# A minibinder interface with a DksA/TraR zinc finger protein

The target is a zinc finger DksA/TraR C4-type domain-containing protein from the Parcubacteria group.

Target sequence: MKKETAQQLKKQLEEKKGKIEKELETIAQKDPKFKGDYDTRYPDFGTHQSPDESALEVSAYESTLSIEYALEIRLQEINTALEKIKKGNYGKCEKCGKPIDEKRLMAMPEAKTCAKCQKIK

Starting binder sequence: PSKAEKEFKKRIKKIEKKVKKLAKKYGVSKKIVNQFKKALRMAAENYDEIDMSDVVFYLRLKAEKSGKNAKKFYNDLQEDLEEAAYDQAMNQ

Here is the predicted structure of the unmutated complex.
């Protein structure tokens, strides 16, 4: 990967990191009562359980927790990508070692695997 | 709306049609299908506020946690979803 392309993607990653950090801060401030409990519940993504119609308000609460969990995972992936840029091995698929397509990286600069290896089993 | 936004909305409509077709193919629950459709519509209706890459990431995690059929369903949508995210990123 050319240095110019890696620098462009680094800027993209830093911008997205800042946006996600602001979103996480906003969510935490909206319900500070659960801030501490939040750290202990993150590994349990059980809020994916889809309830019936009567749980619309519960679904909104569960969706908020799911979004925060997803944003934290994405933030971890972004930080890993930034470290790879620093070390000079960014853009290689972690599964097969081949270059990740630049189009995929432009869409998702935190991607760790090529599109083929990313497919969920 | 801009030319880029109109083309993005066309992509989303094509993806929604594919969501319907793939839901039948893999027997995915109506709840998962509706969550995908809602997320896609939100992205199309909020072109300047919602990053499609965030939507794609969220939908991937949803599929990962929703069983084998949802995983297959997402895998067949992955390229189209990422293309829409790429298109948006290149035109903003």
């Amino acid at each position: 990967m050319k240095k110019e392309t890696a620098q462009q993607l680094k800027k993209q990653l830093e911008e997205k990191k800042g946006k996600i950090e602001k979103e996480l801060e906003t969510i935490a401030q909206k319900d500070p009562k659960f801030k501490g409990d939040y750290d202990t519940r993150y590994p349990d993504f059980g809020t994916h359980q889809s309830p019936d119609e009567s749980a619309l308000e519960v679904s909104a609460y569960e969706s908020t927790l799911s979004i925060e969990y997803a944003l934290e995972i994405r933030l971890q992936e972004i930080n890993t990508a930034l470290e790879k840029i620093k070390k000079g091995n960014y853009g290689k698929c972690e599964k097969c070692g081949k270059p990740i397509d630049e189009k995929r990286l432009m869409a998702m600069p935190e991607a760790k695997t090529c599109a083929k290896c990313q497919k969920i089993k | 709306p801009s030319k880029a936004e109109k083309e993005f909305k066309k992509r989303i409509k094509k993806i929604e049609k594919k969501v319907k077709k793939l839901a039948k193919k893999y027997g995915v629950s109506k709840k998962i299908v509706n969550q995908f459709k809602k997320a896609l519509r939100m992205a199309a209706e909020n072109y300047d506020e919602i990053d499609m890459s965030d939507v794609v990431f969220y939908l991937r995690l949803k599929a990962e946690k929703s069983g084998k059929n949802a995983k297959k369903f997402y895998n067949d949508l992955q390229e189209d979803l990422e293309e829409a995210a790429y298109d948006q990123a290149m035109n903003q």

All structures and binding outcomes here are computed predictions, with no affinity measurements behind them.

## Helices 3 and 4 and the target's C-terminal region

Step 1 makes the replacements Val56Ile in helix 3 and Asn75Lys in helix 4 of the starting binder, and the modelled interaction gets much weaker. Binder Asn75 rests against target Ile120 and hydrogen-bonds to its backbone, whereas the longer lysine bonds to the backbone of target Gln118. The binder shifts, its Glu64 and Tyr74 also leave Ile120, and position 56 loses a faint contact with target Met108. Disruption around Ile120 may contribute, but the two replacements cannot be separated. The starting design remains the incumbent, the best design so far.

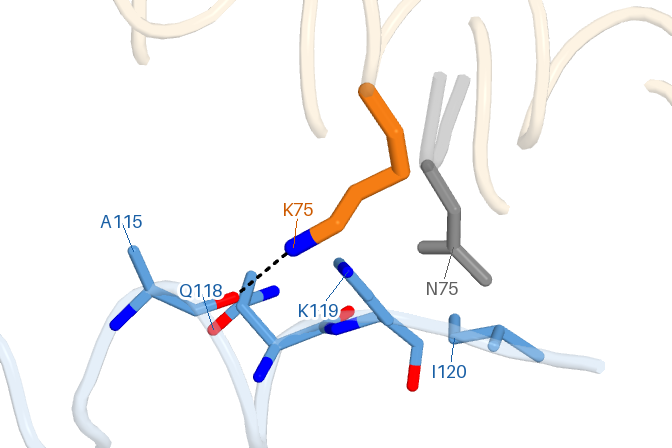
Asn75Lys is shown with the old side chain in gray, the new one in orange, and target Ala115, Gln118, Lys119 and Ile120 in blue. These views use one predicted model apiece and draw its polar contacts as dashes; the description keeps to bonds found in a majority of the models.

Step 2 combines Ser53Phe, Lys65Thr, Ala85Phe and Tyr86Trp, which together are expected to reduce affinity. In helix 3, Phe53 exchanges serine's hydrogen bond to target Arg74 for packing against Arg74 and Met108, and Thr65 reaches target Phe45. In helix 4, Trp86 loses tyrosine's fit against target Lys103 and Met106, and Phe85 finds no lasting partner. The added bulk may displace the binder, whose Arg60 loses its salt bridge to target Glu77.

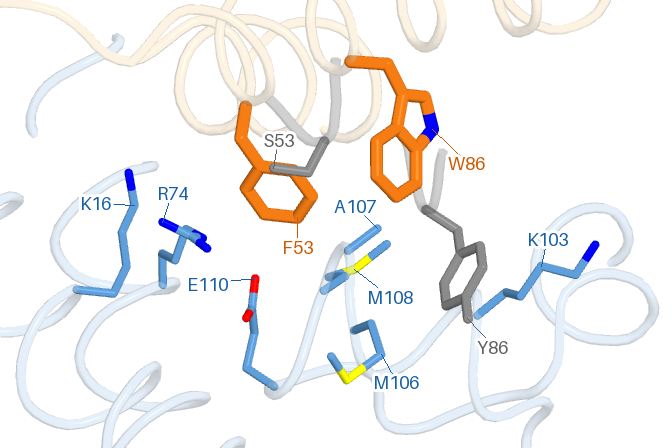
Ser53Phe and Tyr86Trp appear with target residues including Arg74, Lys103, Met106 and Met108.

With Lys65Arg and Gln78Met in step 3, the modelled interaction gets stronger. In helix 4, Met78 gives up glutamine's hydrogen bond to the backbone of target Ala115 and lies against both Ala115 and Gln118, suggesting that this patch suits a flexible nonpolar side chain. Arg65 in helix 3 only grazes target Tyr69 and Ile73, while binder Glu82 adds packing to its salt bridge with target Arg104. Either replacement could be responsible, and both enter the incumbent.

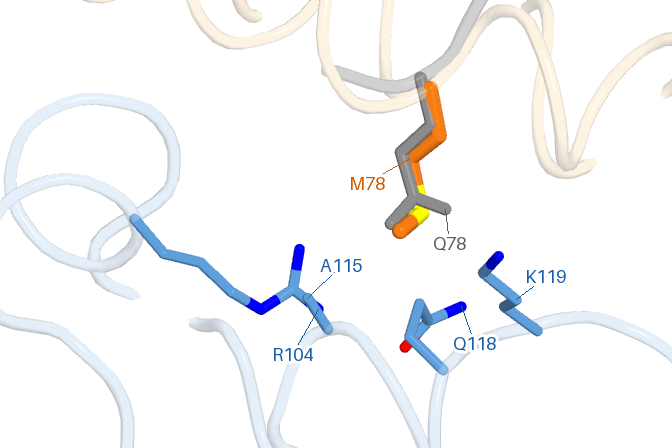
Gln78Met is drawn beside target Arg104, Ala115, Gln118 and Lys119.

Step 4 introduces Met78Arg alone and is expected to reduce affinity. The arginine still meets target Ala115, but loses Gln118 and brings a positive charge close to target Arg104. Repulsion is a plausible cause, and the accompanying movement also breaks the salt bridge from binder Asp51 to target Lys19. Methionine is retained.

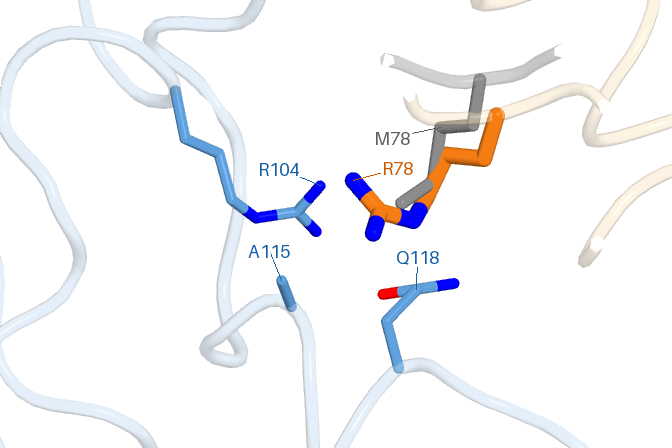
Met78Arg is shown with target Arg104, Ala115 and Gln118.

## The ends of the binder

Met90Val, near the end of helix 4, leaves predicted affinity essentially unchanged in step 5. The shorter valine keeps little of methionine's contact with target Met106, while binder Ala85 settles against target Ala107. The lost packing seems either dispensable or compensated, and the incumbent keeps Met90.

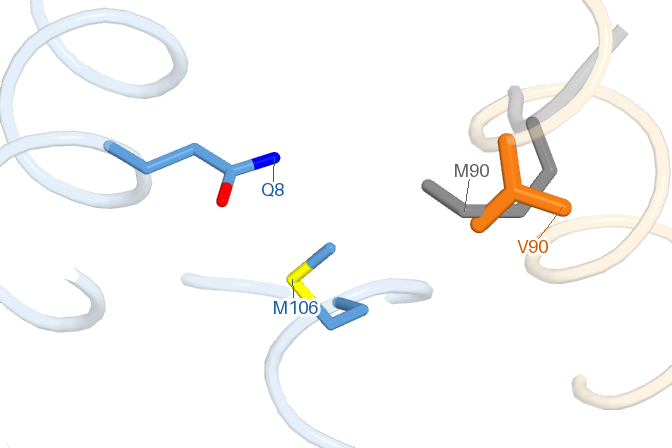
Met90Val appears with target Gln8 and Met106.

Step 6 makes the neighboring replacement Ala89Lys, which is expected to enhance affinity. Alanine only brushes target Met106, and lysine adds an equally light contact with target Gln12. The binder repositions and loses some contacts, including the bridge from its Asp51 to target Lys19. A long polar side chain may suit this edge, but the contacts do not explain the gain. Lys89 is carried forward.

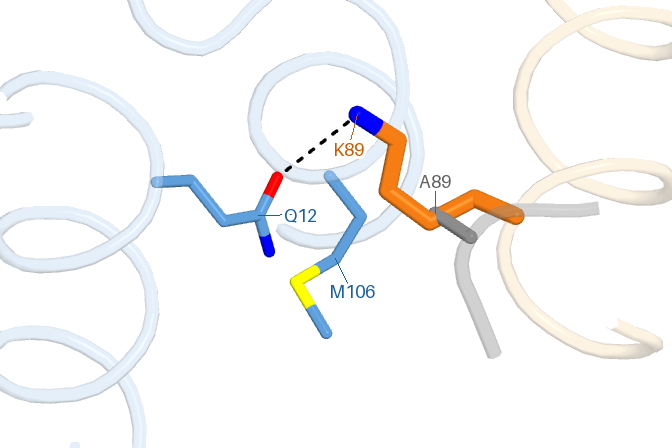
Ala89Lys is drawn with target Gln12 and Met106.

In step 7, Lys6Arg in helix 1 makes no appreciable difference to the modelled interaction. The pose moves, but neither side chain engages the target steadily, and the positive charge is conserved. The replacement is not adopted.

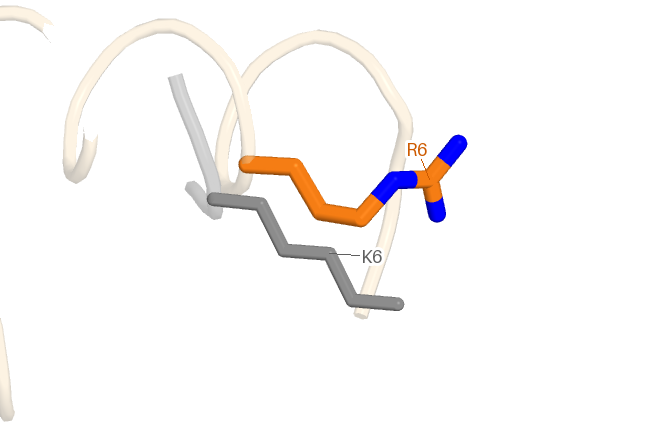
Lys6Arg is shown with no target residue near enough to draw.

## Helix 3 and its preceding loop

Step 8 pairs Ser53Gly in helix 3 with Tyr74Phe in helix 4, and the modelled interaction gets weaker. In this incumbent, Ser53 has only marginal contact with target Arg74, as does the glycine replacing it. Binder Phe74, lacking tyrosine's hydroxyl, no longer meets target Ile120, and binder Glu64 and Lys71 leave that residue too. Binder Phe57 also lifts off target Ala70. A new salt bridge from binder Glu79 to target Lys119 apparently fails to compensate.

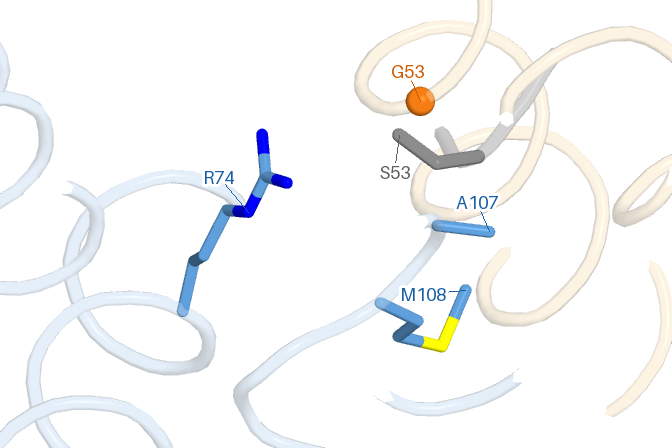
Ser53Gly appears beside target Arg74, Ala107 and Met108.

The replacements in step 9, Asp54Glu, Phe57Asn, Tyr58Leu and Met78Phe, are jointly expected to reduce affinity. Binder Glu54 preserves the salt bridges to target Lys16 and Arg74, but its longer side chain puts negative charge near target Glu110. Binder Asn57 hydrogen-bonds to Glu110 while abandoning the nonpolar surface of target Ala70 and Ile73. Binder Leu58 gains target Tyr42 and Pro43, and Phe78 keeps methionine's partners. Repulsion and lost hydrophobic contact are likely costs, although neither is isolated.

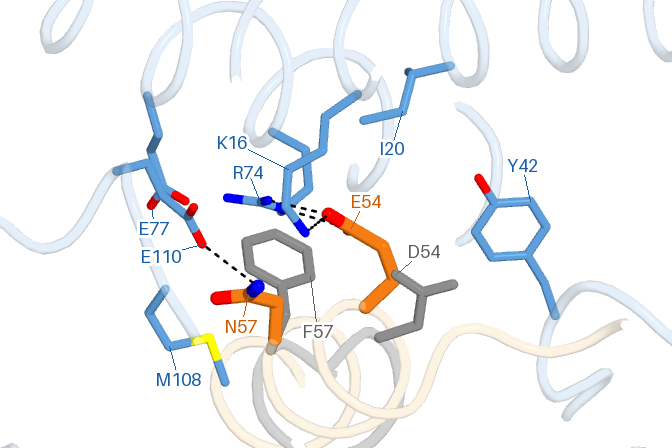
Phe57Asn and Asp54Glu are shown with target residues including Lys16, Arg74, Glu77 and Glu110.

Step 10 places Asp51Trp in the loop before helix 3, and the modelled interaction becomes much weaker. Aspartate forms a salt bridge with target Lys16, which the bulky, uncharged indole merely skims. As the binder moves, its Glu82 also loses contact with target Met108. This single replacement suggests that a small acidic residue matters here, whether for its charge, its size or both.

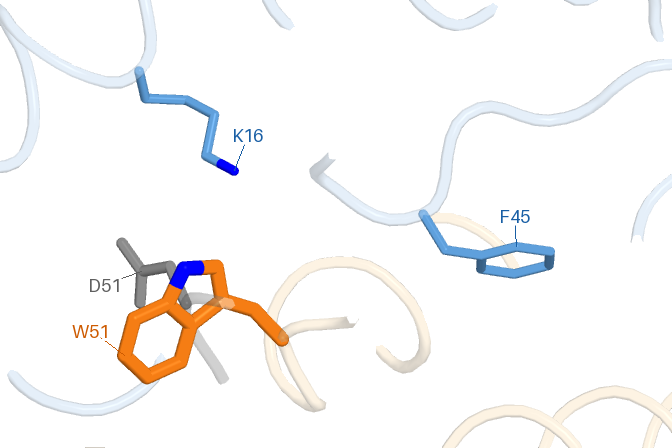
Asp51Trp is drawn with target Lys16 and Phe45.

Step 11 brings together Asp54Leu, Arg60Leu, Leu61Phe and Ala85Gly, and is expected to reduce affinity sharply. The variant cannot be placed reliably on the target, so its contacts are unknown. In the incumbent, Asp54 pairs with target Lys16 and Arg74, Arg60 pairs with target Glu77, Leu61 covers target Ala70 and Ile73, and Ala85 grazes target Ala107. Leucine cannot form those salt bridges, which may explain the loss, though a larger ring or a helix-loosening glycine could contribute.

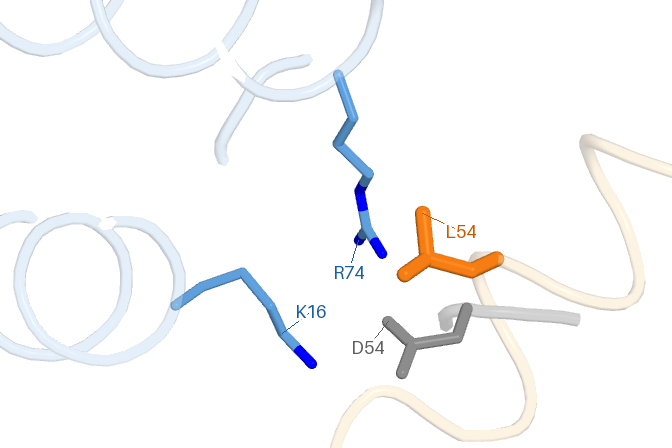
Asp54Leu is shown near target Lys16 and Arg74, with the variant superimposed on the earlier design's pose.

## Helix 2 and the contact face of helix 3

With Lys31Arg and Gln35Val in step 12, predicted affinity stays about level. Neither helix 2 position has a persistent target contact before or after. Elsewhere, binder Glu64, Lys71 and Tyr74 release target Ile120, while binder Met78 and Glu79 engage target Lys119, the glutamate through a salt bridge. These changes may offset one another, and the incumbent stands.

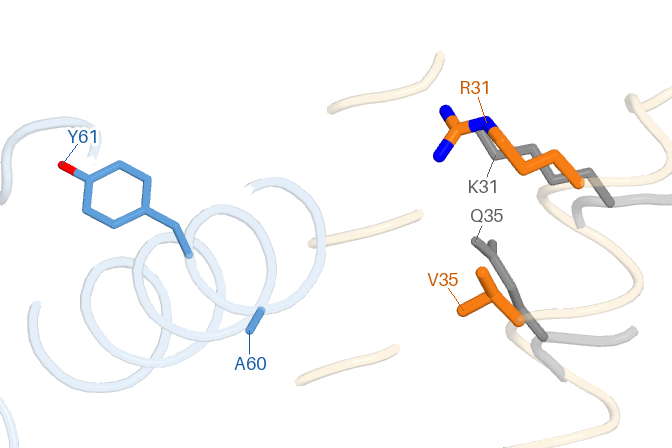
Lys31Arg and Gln35Val appear with target Ala60 and Tyr61.

Step 13 combines Lys38Arg, Ser53Gly, Phe57Val and Tyr74Phe, and the modelled interaction gets stronger. Binder Val57 keeps target Ala70 and Arg74 but relinquishes Ile73. Arg38 in helix 2 just reaches target Thr47, binder Gly53 remains peripheral, and binder Phe74 again loses target Ile120. In the shifted pose, binder Asp51 gains a salt bridge to target Arg74, while binder Asp54 and Tyr58 meet target Leu71 and Ser66, respectively.

Because Ser53Gly and Tyr74Phe are unfavorable on the same incumbent in step 8, the difference lies with Phe57Val, Lys38Arg or both. One interpretation is that a smaller, still nonpolar residue at position 57 lets helix 3 seat more closely. All four replacements are carried forward.

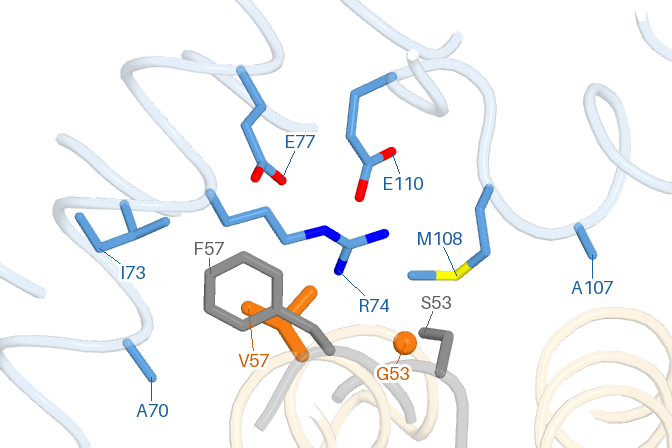
Phe57Val and Ser53Gly are drawn among target residues including Ala70, Ile73, Arg74 and Met108.

In step 14, Lys31Arg, Tyr58His, Arg60Ser and Leu61Phe are expected to reduce affinity greatly. No dependable bound arrangement emerges. The incumbent's Tyr58 lies across target Leu65, Ser66, Ile67 and Ala70, and its Leu61 sits among target Leu65, Tyr69, Ala70 and Ile73. Histidine and phenylalanine may fit this largely nonpolar surface poorly, and serine cannot maintain the salt bridge to target Glu77. Step 11 also combines Leu61Phe with loss of Arg60, which casts suspicion on both without distinguishing them.

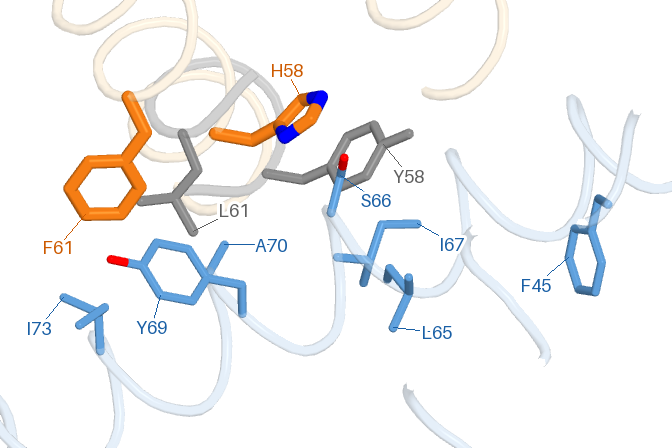
Tyr58His and Leu61Phe are shown with target residues including Leu65, Ser66, Ile67, Tyr69, Ala70 and Ile73.

The modelled interaction is little altered by Lys31Ala in step 15. Lysine has no stable partner on the target, and alanine only brushes target Ser59 and Glu62. Binder Lys62 gains a hydrogen bond to the backbone of target Glu62, while binder Asn75 loses one to that of target Lys119. Position 31 appears tolerant, and the incumbent is kept.

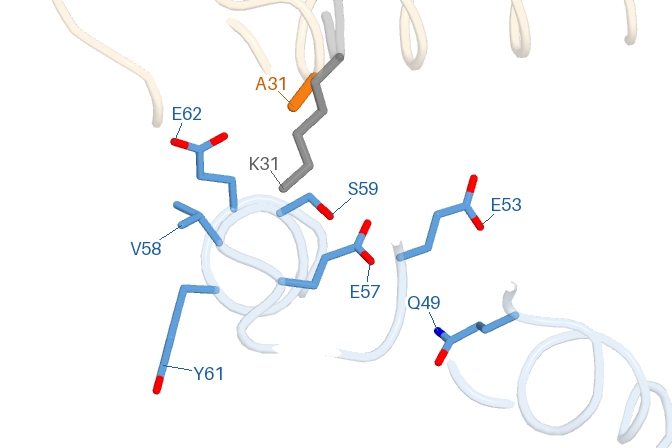
Lys31Ala appears with target residues including Ser59, Tyr61 and Glu62.

Step 16 restores two starting residues through Gly53Ser and Arg65Lys, with no clear change in expected affinity. Binder Ser53 hydrogen-bonds to target Arg74 and rests on Met108, both of which glycine scarcely reaches. Binder Lys65, however, loses arginine's hydrogen bonds to target Thr64 and its packing against Leu65, and the bridge from binder Asp51 to target Arg74 disappears. Gains and losses may cancel, and Gly53 and Arg65 stay.

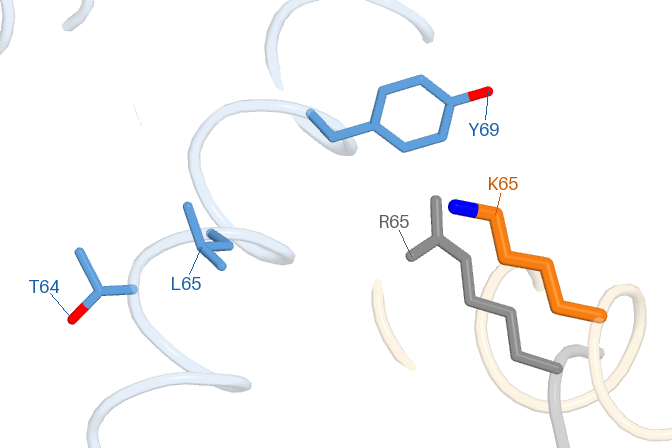
Arg65Lys is drawn beside target Thr64, Leu65 and Tyr69.

Step 17 introduces Gln35Met in helix 2, and the modelled interaction gets much weaker. Neither side chain holds a contact with the target. Binder Asn75 and Glu79 lose their polar links to target Lys119, while binder Glu64 and Lys71 return to target Ile120. Roughly the opposite exchange is neutral in step 12, which also puts a nonpolar residue at position 35, so the contacts leave the size of this loss unexplained. Gln35 is retained.

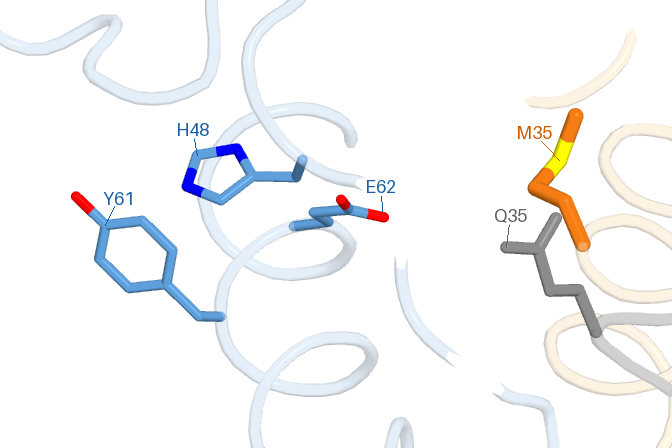
Gln35Met is shown with target His48, Tyr61 and Glu62.

## The complete interface

The best design is the incumbent from step 13, carrying Lys38Arg, Ser53Gly, Phe57Val, Lys65Arg, Tyr74Phe, Gln78Met and Ala89Lys. Its interface is predicted with confidence, and its modelled interaction is much stronger than that of the starting binder.

Final binder sequence: PSKAEKEFKKRIKKIEKKVKKLAKKYGVSKKIVNQFKRALRMAAENYDEIDMGDVVVYLRLKAERSGKNAKKFFNDLMEDLEEAAYDQKMNQ

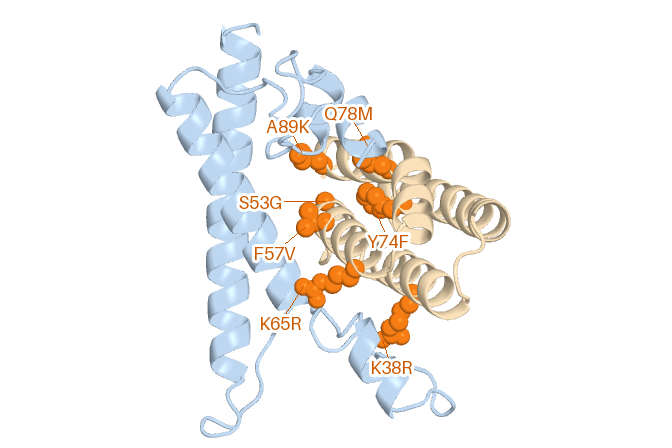
The whole final complex is shown with the target in pale blue, the binder in pale orange, and side chains that differ from the start as orange spheres.

Along helix 3 and its preceding loop, the predictions favor complementary charges beside a nonpolar face. Short acidic side chains at binder positions 51 and 54 pair with target Lys16 and Arg74, and binder Arg60 pairs with target Glu77. Binder Val57, Tyr58 and Leu61 cover the target surface from Leu65 to Arg74, with valine supported only as part of a combined change. Binder Arg65 adds hydrogen bonds to target Thor64, although lysine is tolerated there alongside Ser53.

Along helix 4, the predictions favor an uncharged methionine at position 78 against target Ala115, Gln118 and Lys119, with binder Asn75 and Glu79 making polar contacts to Lys119. Binder Glu82 complements target Arg104, and binder Tyr86 covers target Met106 and Ala107. Lys89, the only individually isolated gain, hydrogen-bonds in the final model to target Gln12 and the backbone of Met106 and Ala107.

The predictions argue against the individual replacements Asp51Trp, Met78Arg and Gln35Met. Less directly, they discourage combinations that remove the charges at binder positions 54 or 60, lengthen Asp54, make position 57 polar, put aromatic rings at 53 or 61, or pair Asn75Lys with Val56Ile.